# Designing a minibinder against 3-hydroxyacyl-ACP dehydratase

This site on the Pseudoalteromonas 3-hydroxyacyl-ACP dehydratase posed a mixed chemical problem. Hydrophobic side chains lay beside charged residues and exposed backbone, and covering such a surface means stripping water from polar groups as well as greasy ones.

Target: MISPDNLPHKPPFKFVDRVVEVKPNESIIAQKFIGYNEPCLEGHFPDEPVFPGVLIVEAMAQASGLCITGKSKGVIAGIDKVKFLTPVLPGQVLEIRAMVEIALGELVKFKVAAWVNDEQVASARIAIRYLDQIGEKDV

Starting binder, 79 residues: SAYMNRLMRMTAESQLRDVEEAIRRRRAGLPVDADGLKGGKILGKIMPRPDPDAPPTLEELLAMKRYLEELIAALERQQ

Modelled complex:
Amino acid sequence: MISPDNLPHKPPFKFVDRVVEVKPNESIIAQKFIGYNEPCLEGHFPDEPVFPGVLIVEAMAQASGLCITGKSKGVIAGIDKVKFLTPVLPGQVLEIRAMVEIALGELVKFKVAAWVNDEQVASARIAIRYLDQIGEKDV
Amino acid sequence: SAYMNRLMRMTAESQLRDVEEAIRRRRAGLPVDADGLKGGKILGKIMPRPDPDAPPTLEELLAMKRYLEELIAALERQQ
């Protein structure tokens, strides 16, 4: 079943469960625990329950966004060189390692890798644009 | 959602750029960097391959390109 309406209702999309280490404005290591009860959004549902690649990218972006101090909200401004090397399965811990590559004002580019049990499972280059203020938001 | 739709589209576009470069290089007889393509994993699909450790063939790359183009087009229609 593929429907956003069937996700756990309206909790924030938190794809960072634990921050292992942060070197402010330099790098961050964070973790996302992959639960057995999460909906499988891609692949052969009965045979291959894998964590979707788009959600790996979301976890990478959220972890990267936490790296920069003094800013609270960012949006993804760019994604490049996305590689999915090994499937991520329920019961695994996805460890995101992101480091600042370029910082230009409110735009920061990160080199990001994801790991499971000391094996790299994904990588990407992700650009985050930080917002100076948080206004009232509609949908 | 519109956010997830945009994220999926940006991710697919990143992979499409890499697939198109791989096609150009293979047609030009140049080395192909295919590390991210060897497992057959394209956003939303694991493509079966006879030898997943070998560099993708031109036929496999063209299939990946077609899939990504169709996915991007579908995501654009949902905006």

All structures and binding changes came from computation, not measurement.

The binder's first helix lay across the site, from Tyr3 to Asp18, and a loop led on to a second helix carrying Lys41. Each variant was compared with the parent sequence, the best design at that point.

1. Tyr3Arg/Arg17Pro/Lys41Thr replaced residues that touched target Glu58, Ile79 and Asp80, and Phe84, respectively. After these changes, the binder was predicted to bind far more loosely. It adopted a different pose, with Thr41 against target Gly105 and Val108. Lost polar contacts and a proline within the helix may both have contributed.

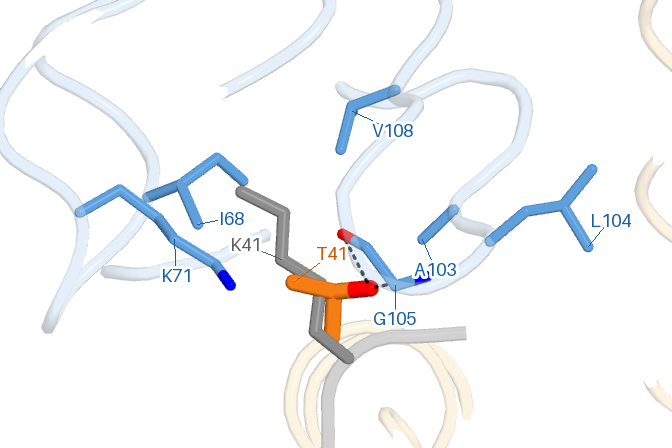
Lys41Thr near target Gly105 and Val108, with the old binder laid onto the new pose (old side chain gray, new orange, target residues blue). Each close-up shows one of several predicted models, with close polar atoms joined by dashes; the text goes by what most predictions agree on, which may be fewer bonds.

2. Arg6Trp/Ser14Val/Asp18Gln changed polar residues: Arg6 hydrogen-bonded to the target backbone at Ile76, Ser14 did so at Lys81 and Val82, and Asp18 paired with Lys81. Against the parent sequence, predicted binding was weaker. Trp6 and Val14 packed without those hydrogen bonds, and Arg17 lost its salt bridge. A new bond from Gln18 to target Val82 apparently did not compensate.

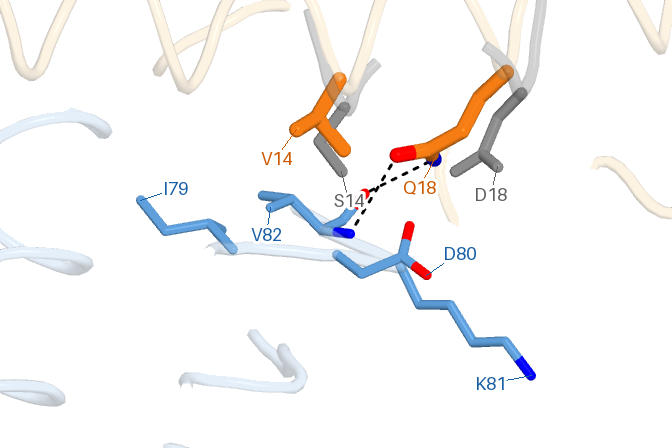
Ser14Val/Asp18Gln beside target Ile79, Asp80, Lys81 and Val82.

3. Tyr3His/Leu7Phe/Met10Ser altered the helix face covering target Glu58, Val54 and the strand from Ile76 to Ile79. With these changes, the binder was expected to bind far less avidly. No reliable pose emerged, so contacts could not explain the loss.

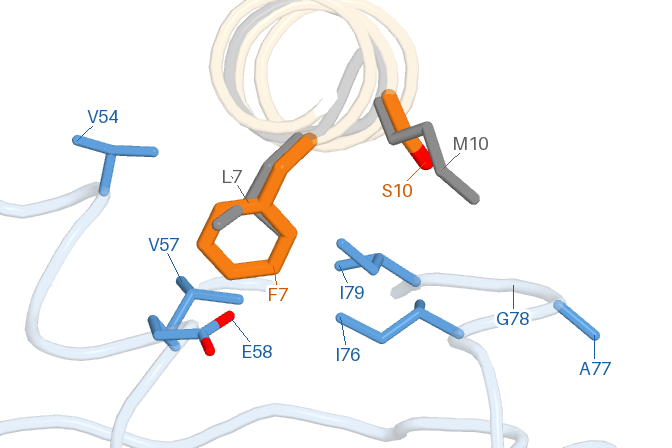
Leu7Phe/Met10Ser laid onto the earlier pose, near target Val54, Glu58 and Ile76 to Ile79.

4. Thr11Ile/Lys41Met/Leu43Val changed Thr11, which lay against target Val82 and Phe84, Lys41, also on Phe84, and Leu43, which grazed Gly53 and Val54. Afterwards the binder was predicted to bind tighter, and this became the parent sequence. Ile11 additionally reached target Val54 and Val57, while Met41 lay along target Phe84 to Pro87. Nonpolar side chains probably suited this greasy patch better than a hydroxyl and a charge, though no change was tested alone.

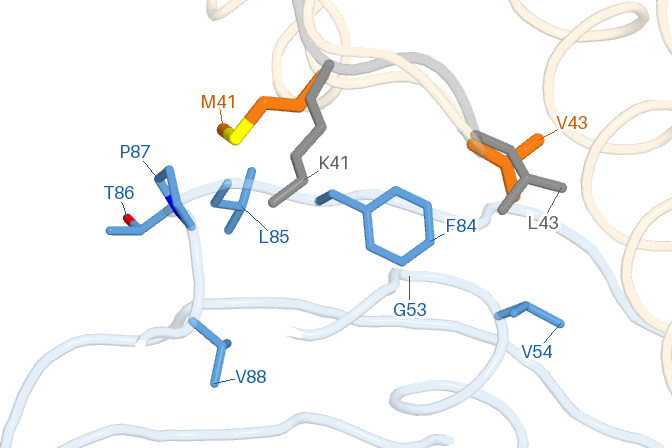
Lys41Met/Leu43Val near target Gly53, Val54 and Phe84 to Val88.

5. Tyr3Lys/Arg17Glu/Met41Val replaced the partners of target Glu58, Asp80 and the Phe84 loop. Relative to the parent sequence, computed binding was much weaker. Lys3 and Glu17 found no lasting partners, and Val41 retained only target Phe84. Repulsion between Glu17 and target Asp80 plausibly added to the lost packing.

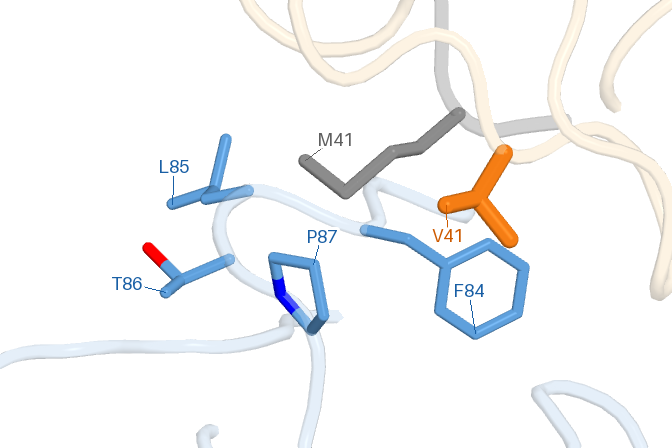
Met41Val beside target Phe84 to Pro87.

6. Met4Lys/Arg17Val/Ile42Tyr changed Met4, packed against target Leu55 and Glu58, Arg17, bonded to target Ile79 and Asp80, and the unengaged Ile42. The resulting binder was expected to bind much less avidly. Its placement was uncertain, leaving the loss of the methionine and arginine contacts only a possible cause.

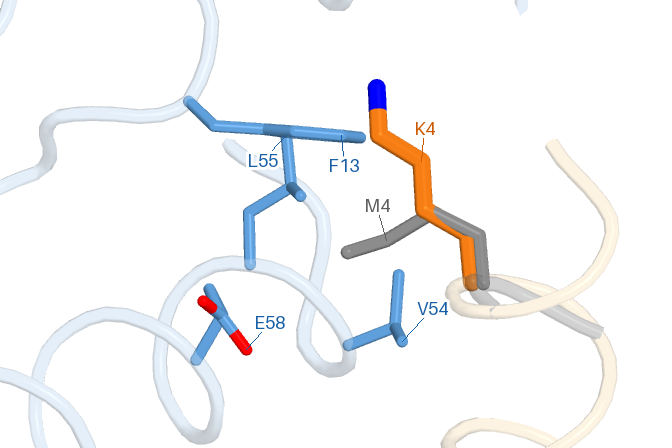
Met4Lys laid onto the earlier pose, near target Phe13, Val54, Leu55 and Glu58.

7. Met10Glu/Ile11Ala/Asp18Arg replaced residues on the target's Ile76 strand, its valine-rich patch and Lys81. After these changes, predicted binding was far looser. The binder settled elsewhere, with Ala11 on target Leu104 and Leu107 and neither new charge engaged. Removing hydrophobic bulk from mid-helix probably undermined the original pose.

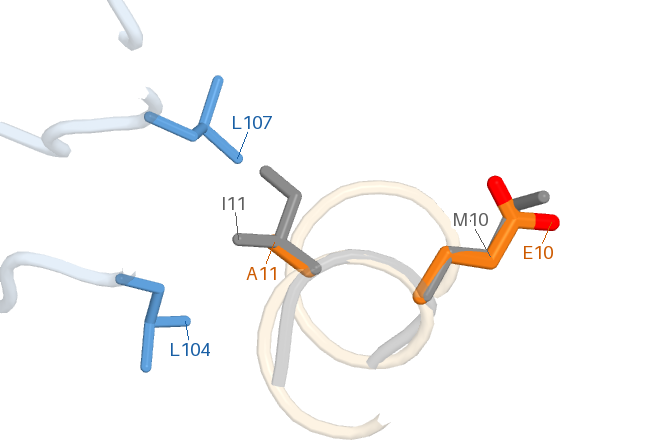
Met10Glu/Ile11Ala with target Leu104 and Leu107, the old binder laid onto the new pose.

8. Met4Arg/Met8Phe/Arg17Asp changed the methionines covering target Val54, Leu55 and Glu58, along with the partner of target Asp80. Compared with the parent sequence, modelled binding was far weaker. Phe8 packed against target His44 and Val54, but Arg4 only brushed the surface and Asp17 disengaged. A short acid seemed ill suited to facing another carboxylate.

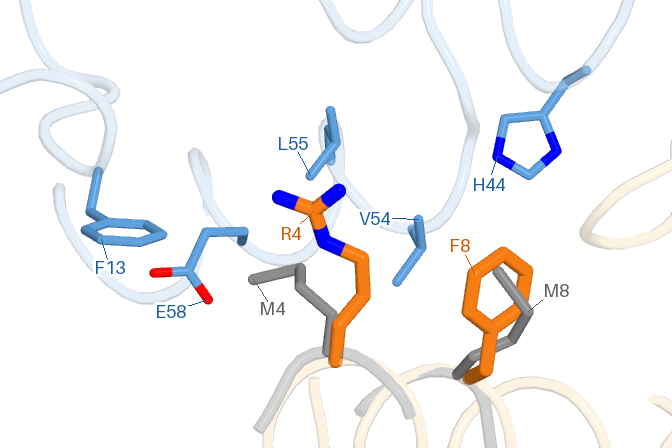
Met4Arg/Met8Phe near target His44, Val54, Leu55 and Glu58.

9. Tyr3Lys/Met4Ala/Leu7Ile altered the residues gathered around target Glu58, Leu55 and Val54. With them, the binder was predicted to bind less avidly. Lys3 formed a salt bridge with target Glu58 and Ile7 reached target Val57 and Ile76, but Ala4 scarcely made contact. Losing the tyrosine and methionine surfaces perhaps outweighed the gains.

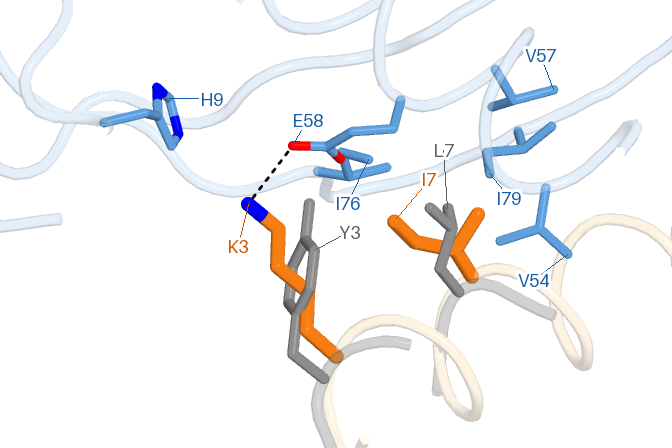
Tyr3Lys/Leu7Ile near target Val54, Val57, Glu58 and Ile76.

10. Tyr3Pro/Met41Phe/Val43Met replaced the partners of target Glu58 and the Phe84 loop, plus the lightly engaged Val43. Against the parent sequence, expected binding was weaker. Met43 made a backbone hydrogen bond to target His44, but Pro3 lost contact and Phe41 merely grazed target Phe84. A rigid ring may have followed that loop less well than flexible methionine.

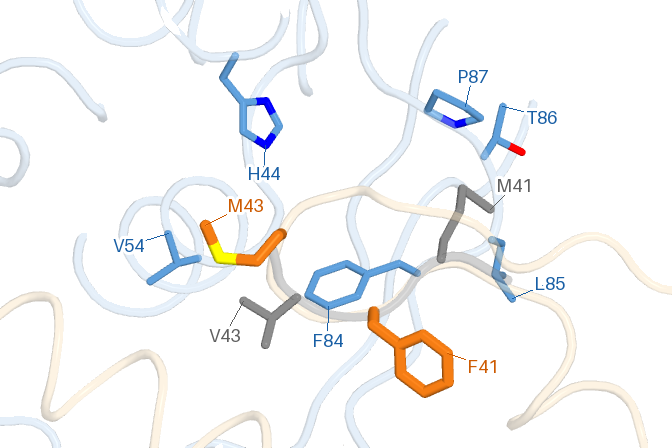
Met41Phe/Val43Met near target His44, Val54 and Phe84 to Pro87.

11. Met4Ala/Ile11Ser/Gln15Phe changed residues resting on target Leu55 and Glu58, the valine-rich patch, and Phe84. Afterwards the binder was predicted to bind much more loosely. It could not be placed with confidence, although shrinking the side chains at binder positions 4 and 11 presumably cost buried surface.

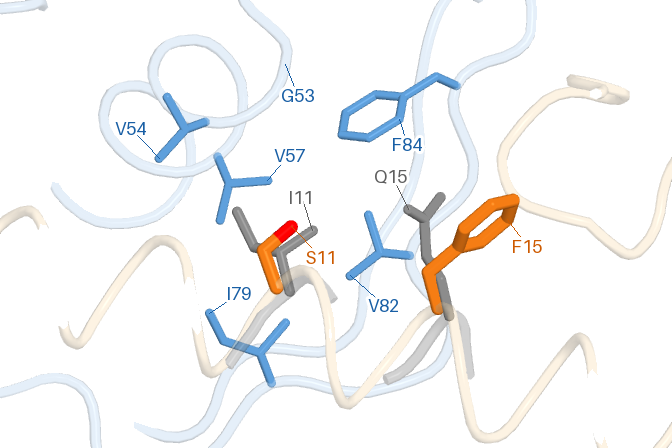
Ile11Ser/Gln15Phe laid onto the earlier pose, near target Val54, Val57, Val82 and Phe84.

12. Met4Tyr/Met10Tyr/Gln15Lys replaced residues touching target Leu55 and Glu58, the Ile76 strand, and Phe84. This binder was expected to bind far less avidly. Both tyrosines still packed, and Tyr10 and Lys15 bonded to the target backbone at Ala77 and Val82. Arg17 lost its bond to target Ile79 and Ile46 left target Phe45, but the contacts did not readily explain so large a drop.

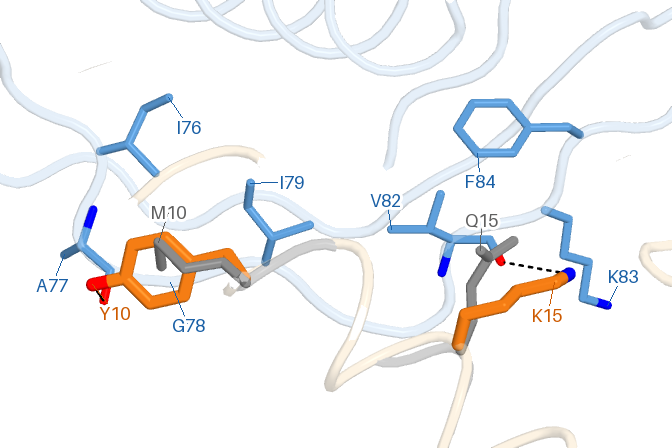
Met10Tyr/Gln15Lys beside target Ile76 to Ile79 and Val82 to Phe84.

13. Leu7Phe/Ile11Lys/Asp35Val changed helix residues packed against target Val54 and a loop residue that brushed target Leu85. Relative to the parent sequence, predicted binding was much weaker. In a different pose, Lys11 paired with target Glu42 while Phe7 and Val35 lacked stable contacts. Burying lysine in the original hydrophobic patch was probably too costly.

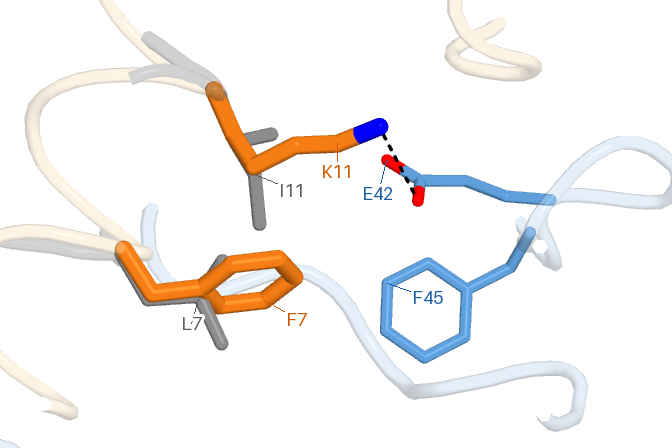
Leu7Phe/Ile11Lys with target Glu42 and Phe45, the old binder laid onto the new pose.

14. Leu30Glu/Lys38Asn/Gly39Pro changed residues in the loop and at the start of the second helix, none in sustained contact with the target. After these changes, the binder was predicted to bind tighter, and it became the parent sequence. Asn38 and the backbone of Gly36 now hydrogen-bonded to the backbone of target Phe84, and Gln15 to that of target Val82, although Met41 gave up some packing. Glu30 and Pro39 remained unengaged, but proline may have helped order the loop.

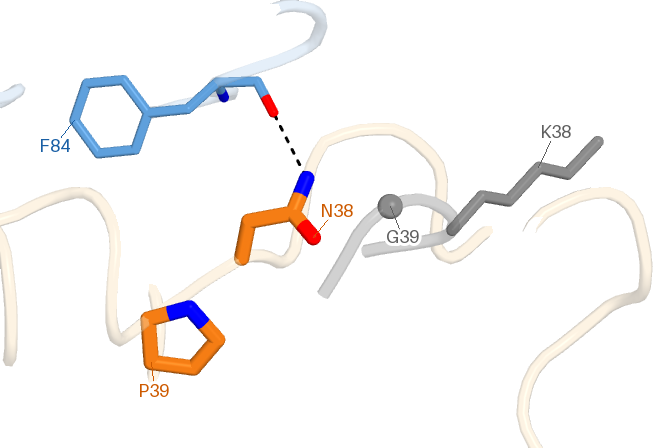
Lys38Asn/Gly39Pro near target Phe84, the old binder laid onto the new pose.

15. Met10Gln/Asp18Gln/Gly36Asp replaced the partners of the target's Ile76 strand, Lys81 and Phe84 backbone. With these changes, the binder was expected to bind much less avidly. Gln18 reached the backbone of target Val82, but Gln10 retained only target Ile79 and Asp36 lost the backbone pairing. Poorer strand coverage and a disturbed loop were both plausible causes.

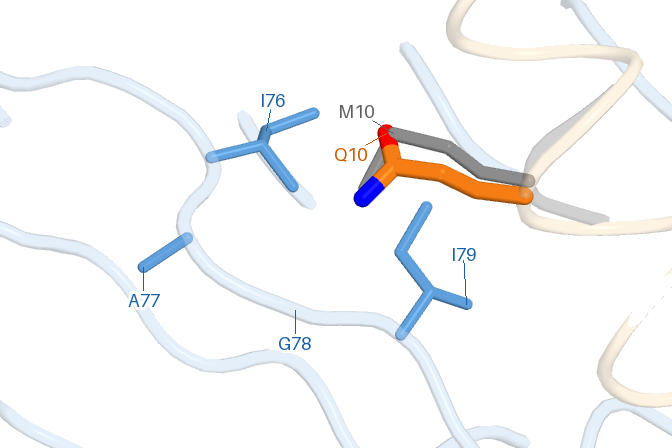
Met10Gln beside target Ile76 to Ile79.

16. Ser14Met/Gly36Asp/Val43Ile changed Ser14 and Gly36, both bonded to target backbone, and Val43, now resting on target Phe45. Against the parent sequence, computed binding was far weaker. Met14 packed without hydrogen bonding, Asp36 paired with target Lys83, and Ile43 grazed target Pro52. The new salt bridge apparently could not replace the bonds to backbone.

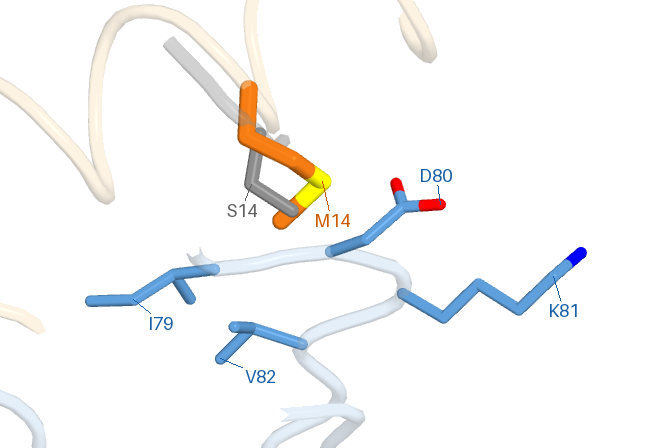
Ser14Met beside target Ile79 to Val82.

17. Leu7Met/Ser14His/Asn38Met replaced the leucine on target Val54 and Glu58 and the residues bonded to the target backbone at Lys81, Val82 and Phe84. Afterwards, predicted binding was much looser. Met7 packed more widely, but His14 and Met38 lacked those hydrogen bonds, and Arg17 lost its bonds to target Ile79 and Asp80. Extra packing seemed a poor exchange for polar complementarity.

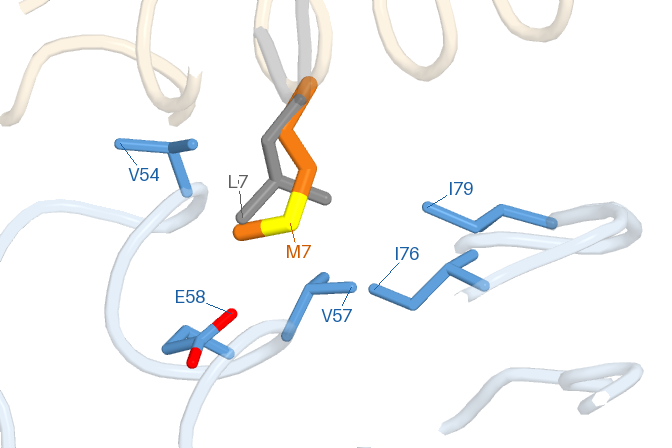
Leu7Met near target Val54, Glu58, Ile76 and Ile79.

18. Asp18Leu/Asp33Gly/Val43Leu changed Asp18, between target Asp80 and Lys81, Asp33, which brushed target Lys83, and Val43, on target Phe45. This binder was expected to bind about as before, and the parent sequence was kept. Leu18 lay against target Lys81 and Lys83, while Gly33 and Leu43 made little or no contact. That packing, with relief of repulsion from target Asp80, perhaps offset the lost salt bridge.

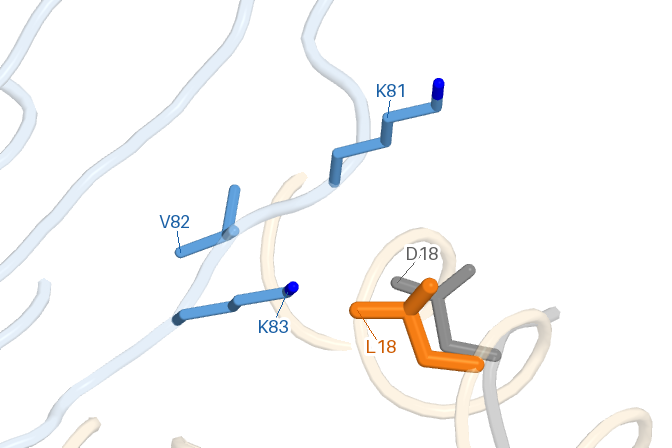
Asp18Leu beside target Lys81, Val82 and Lys83.

19. Met4Val/Ile11Val/Gly36Leu replaced residues on target Val54 and Leu55, the valine-rich patch, and the Phe84 backbone. Compared with the parent sequence, modelled binding was far weaker. The pose shifted: Val4 moved to target Phe13, Val11 lost target Val54, and neither Leu36 nor Asn38 bonded to target Phe84. Shorter helix side chains and a bulkier loop may both have hurt.

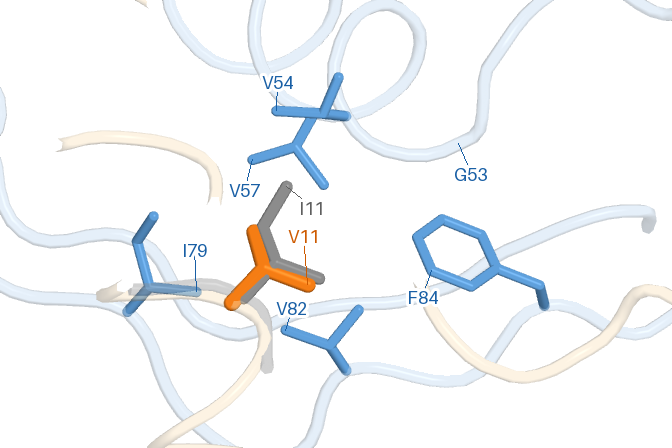
Ile11Val near target Val54, Val57, Val82 and Phe84.

The best design was variant 14, which combined Thr11Ile/Lys41Met/Leu43Val with Leu30Glu/Lys38Asn/Gly39Pro. It was predicted to bind far better than the starting binder, with a confidently modelled interface.

Final binder: SAYMNRLMRMIAESQLRDVEEAIRRRRAGEPVDADGLNPGMIVGKIMPRPDPDAPPTLEELLAMKRYLEELIAALERQQ

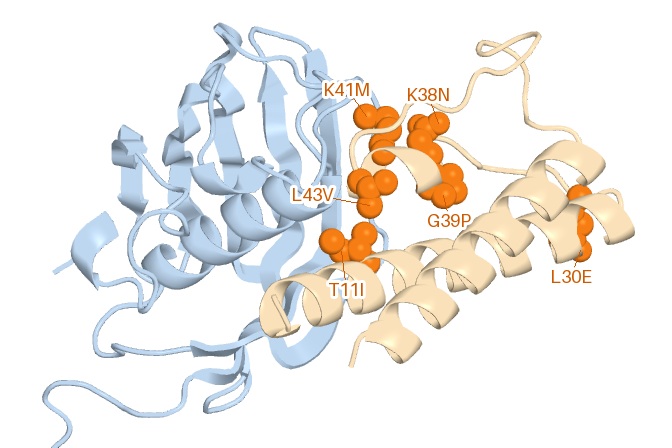
The final complex, with the target pale blue, the binder pale orange and side chains that differ from the start as orange spheres.

The predictions favored a hydrophobic helix face bordered by hydrogen bonds to the target's backbone, though grouped changes left each position's share uncertain. Binder Met4, Leu7, Met8 and Ile11 supplied sizeable aliphatic side chains around target Val54, while flexible Met10 and Met41 covered the target's Ile76 strand and Phe84 loop. Small Ser14, the amides Gln15 and Asn38, and Gly36 satisfied the target backbone between Lys81 and Phe84. Toward the ends of the helix face, Tyr3 bonded to target Glu58 and Arg17 paired with target Asp80. Binder positions 18, 33 and 43 appeared more tolerant.

The predictions disfavored variants that shrank the hydrophobic face or made it polar, put aromatic rings at binder positions 7, 10 or 41, enlarged Ser14 or Gly36, or replaced Tyr3 or Arg17. Added packing or a new salt bridge did not rescue predicted binding when the hydrogen bonds from Ser14 or Gly36 were lost.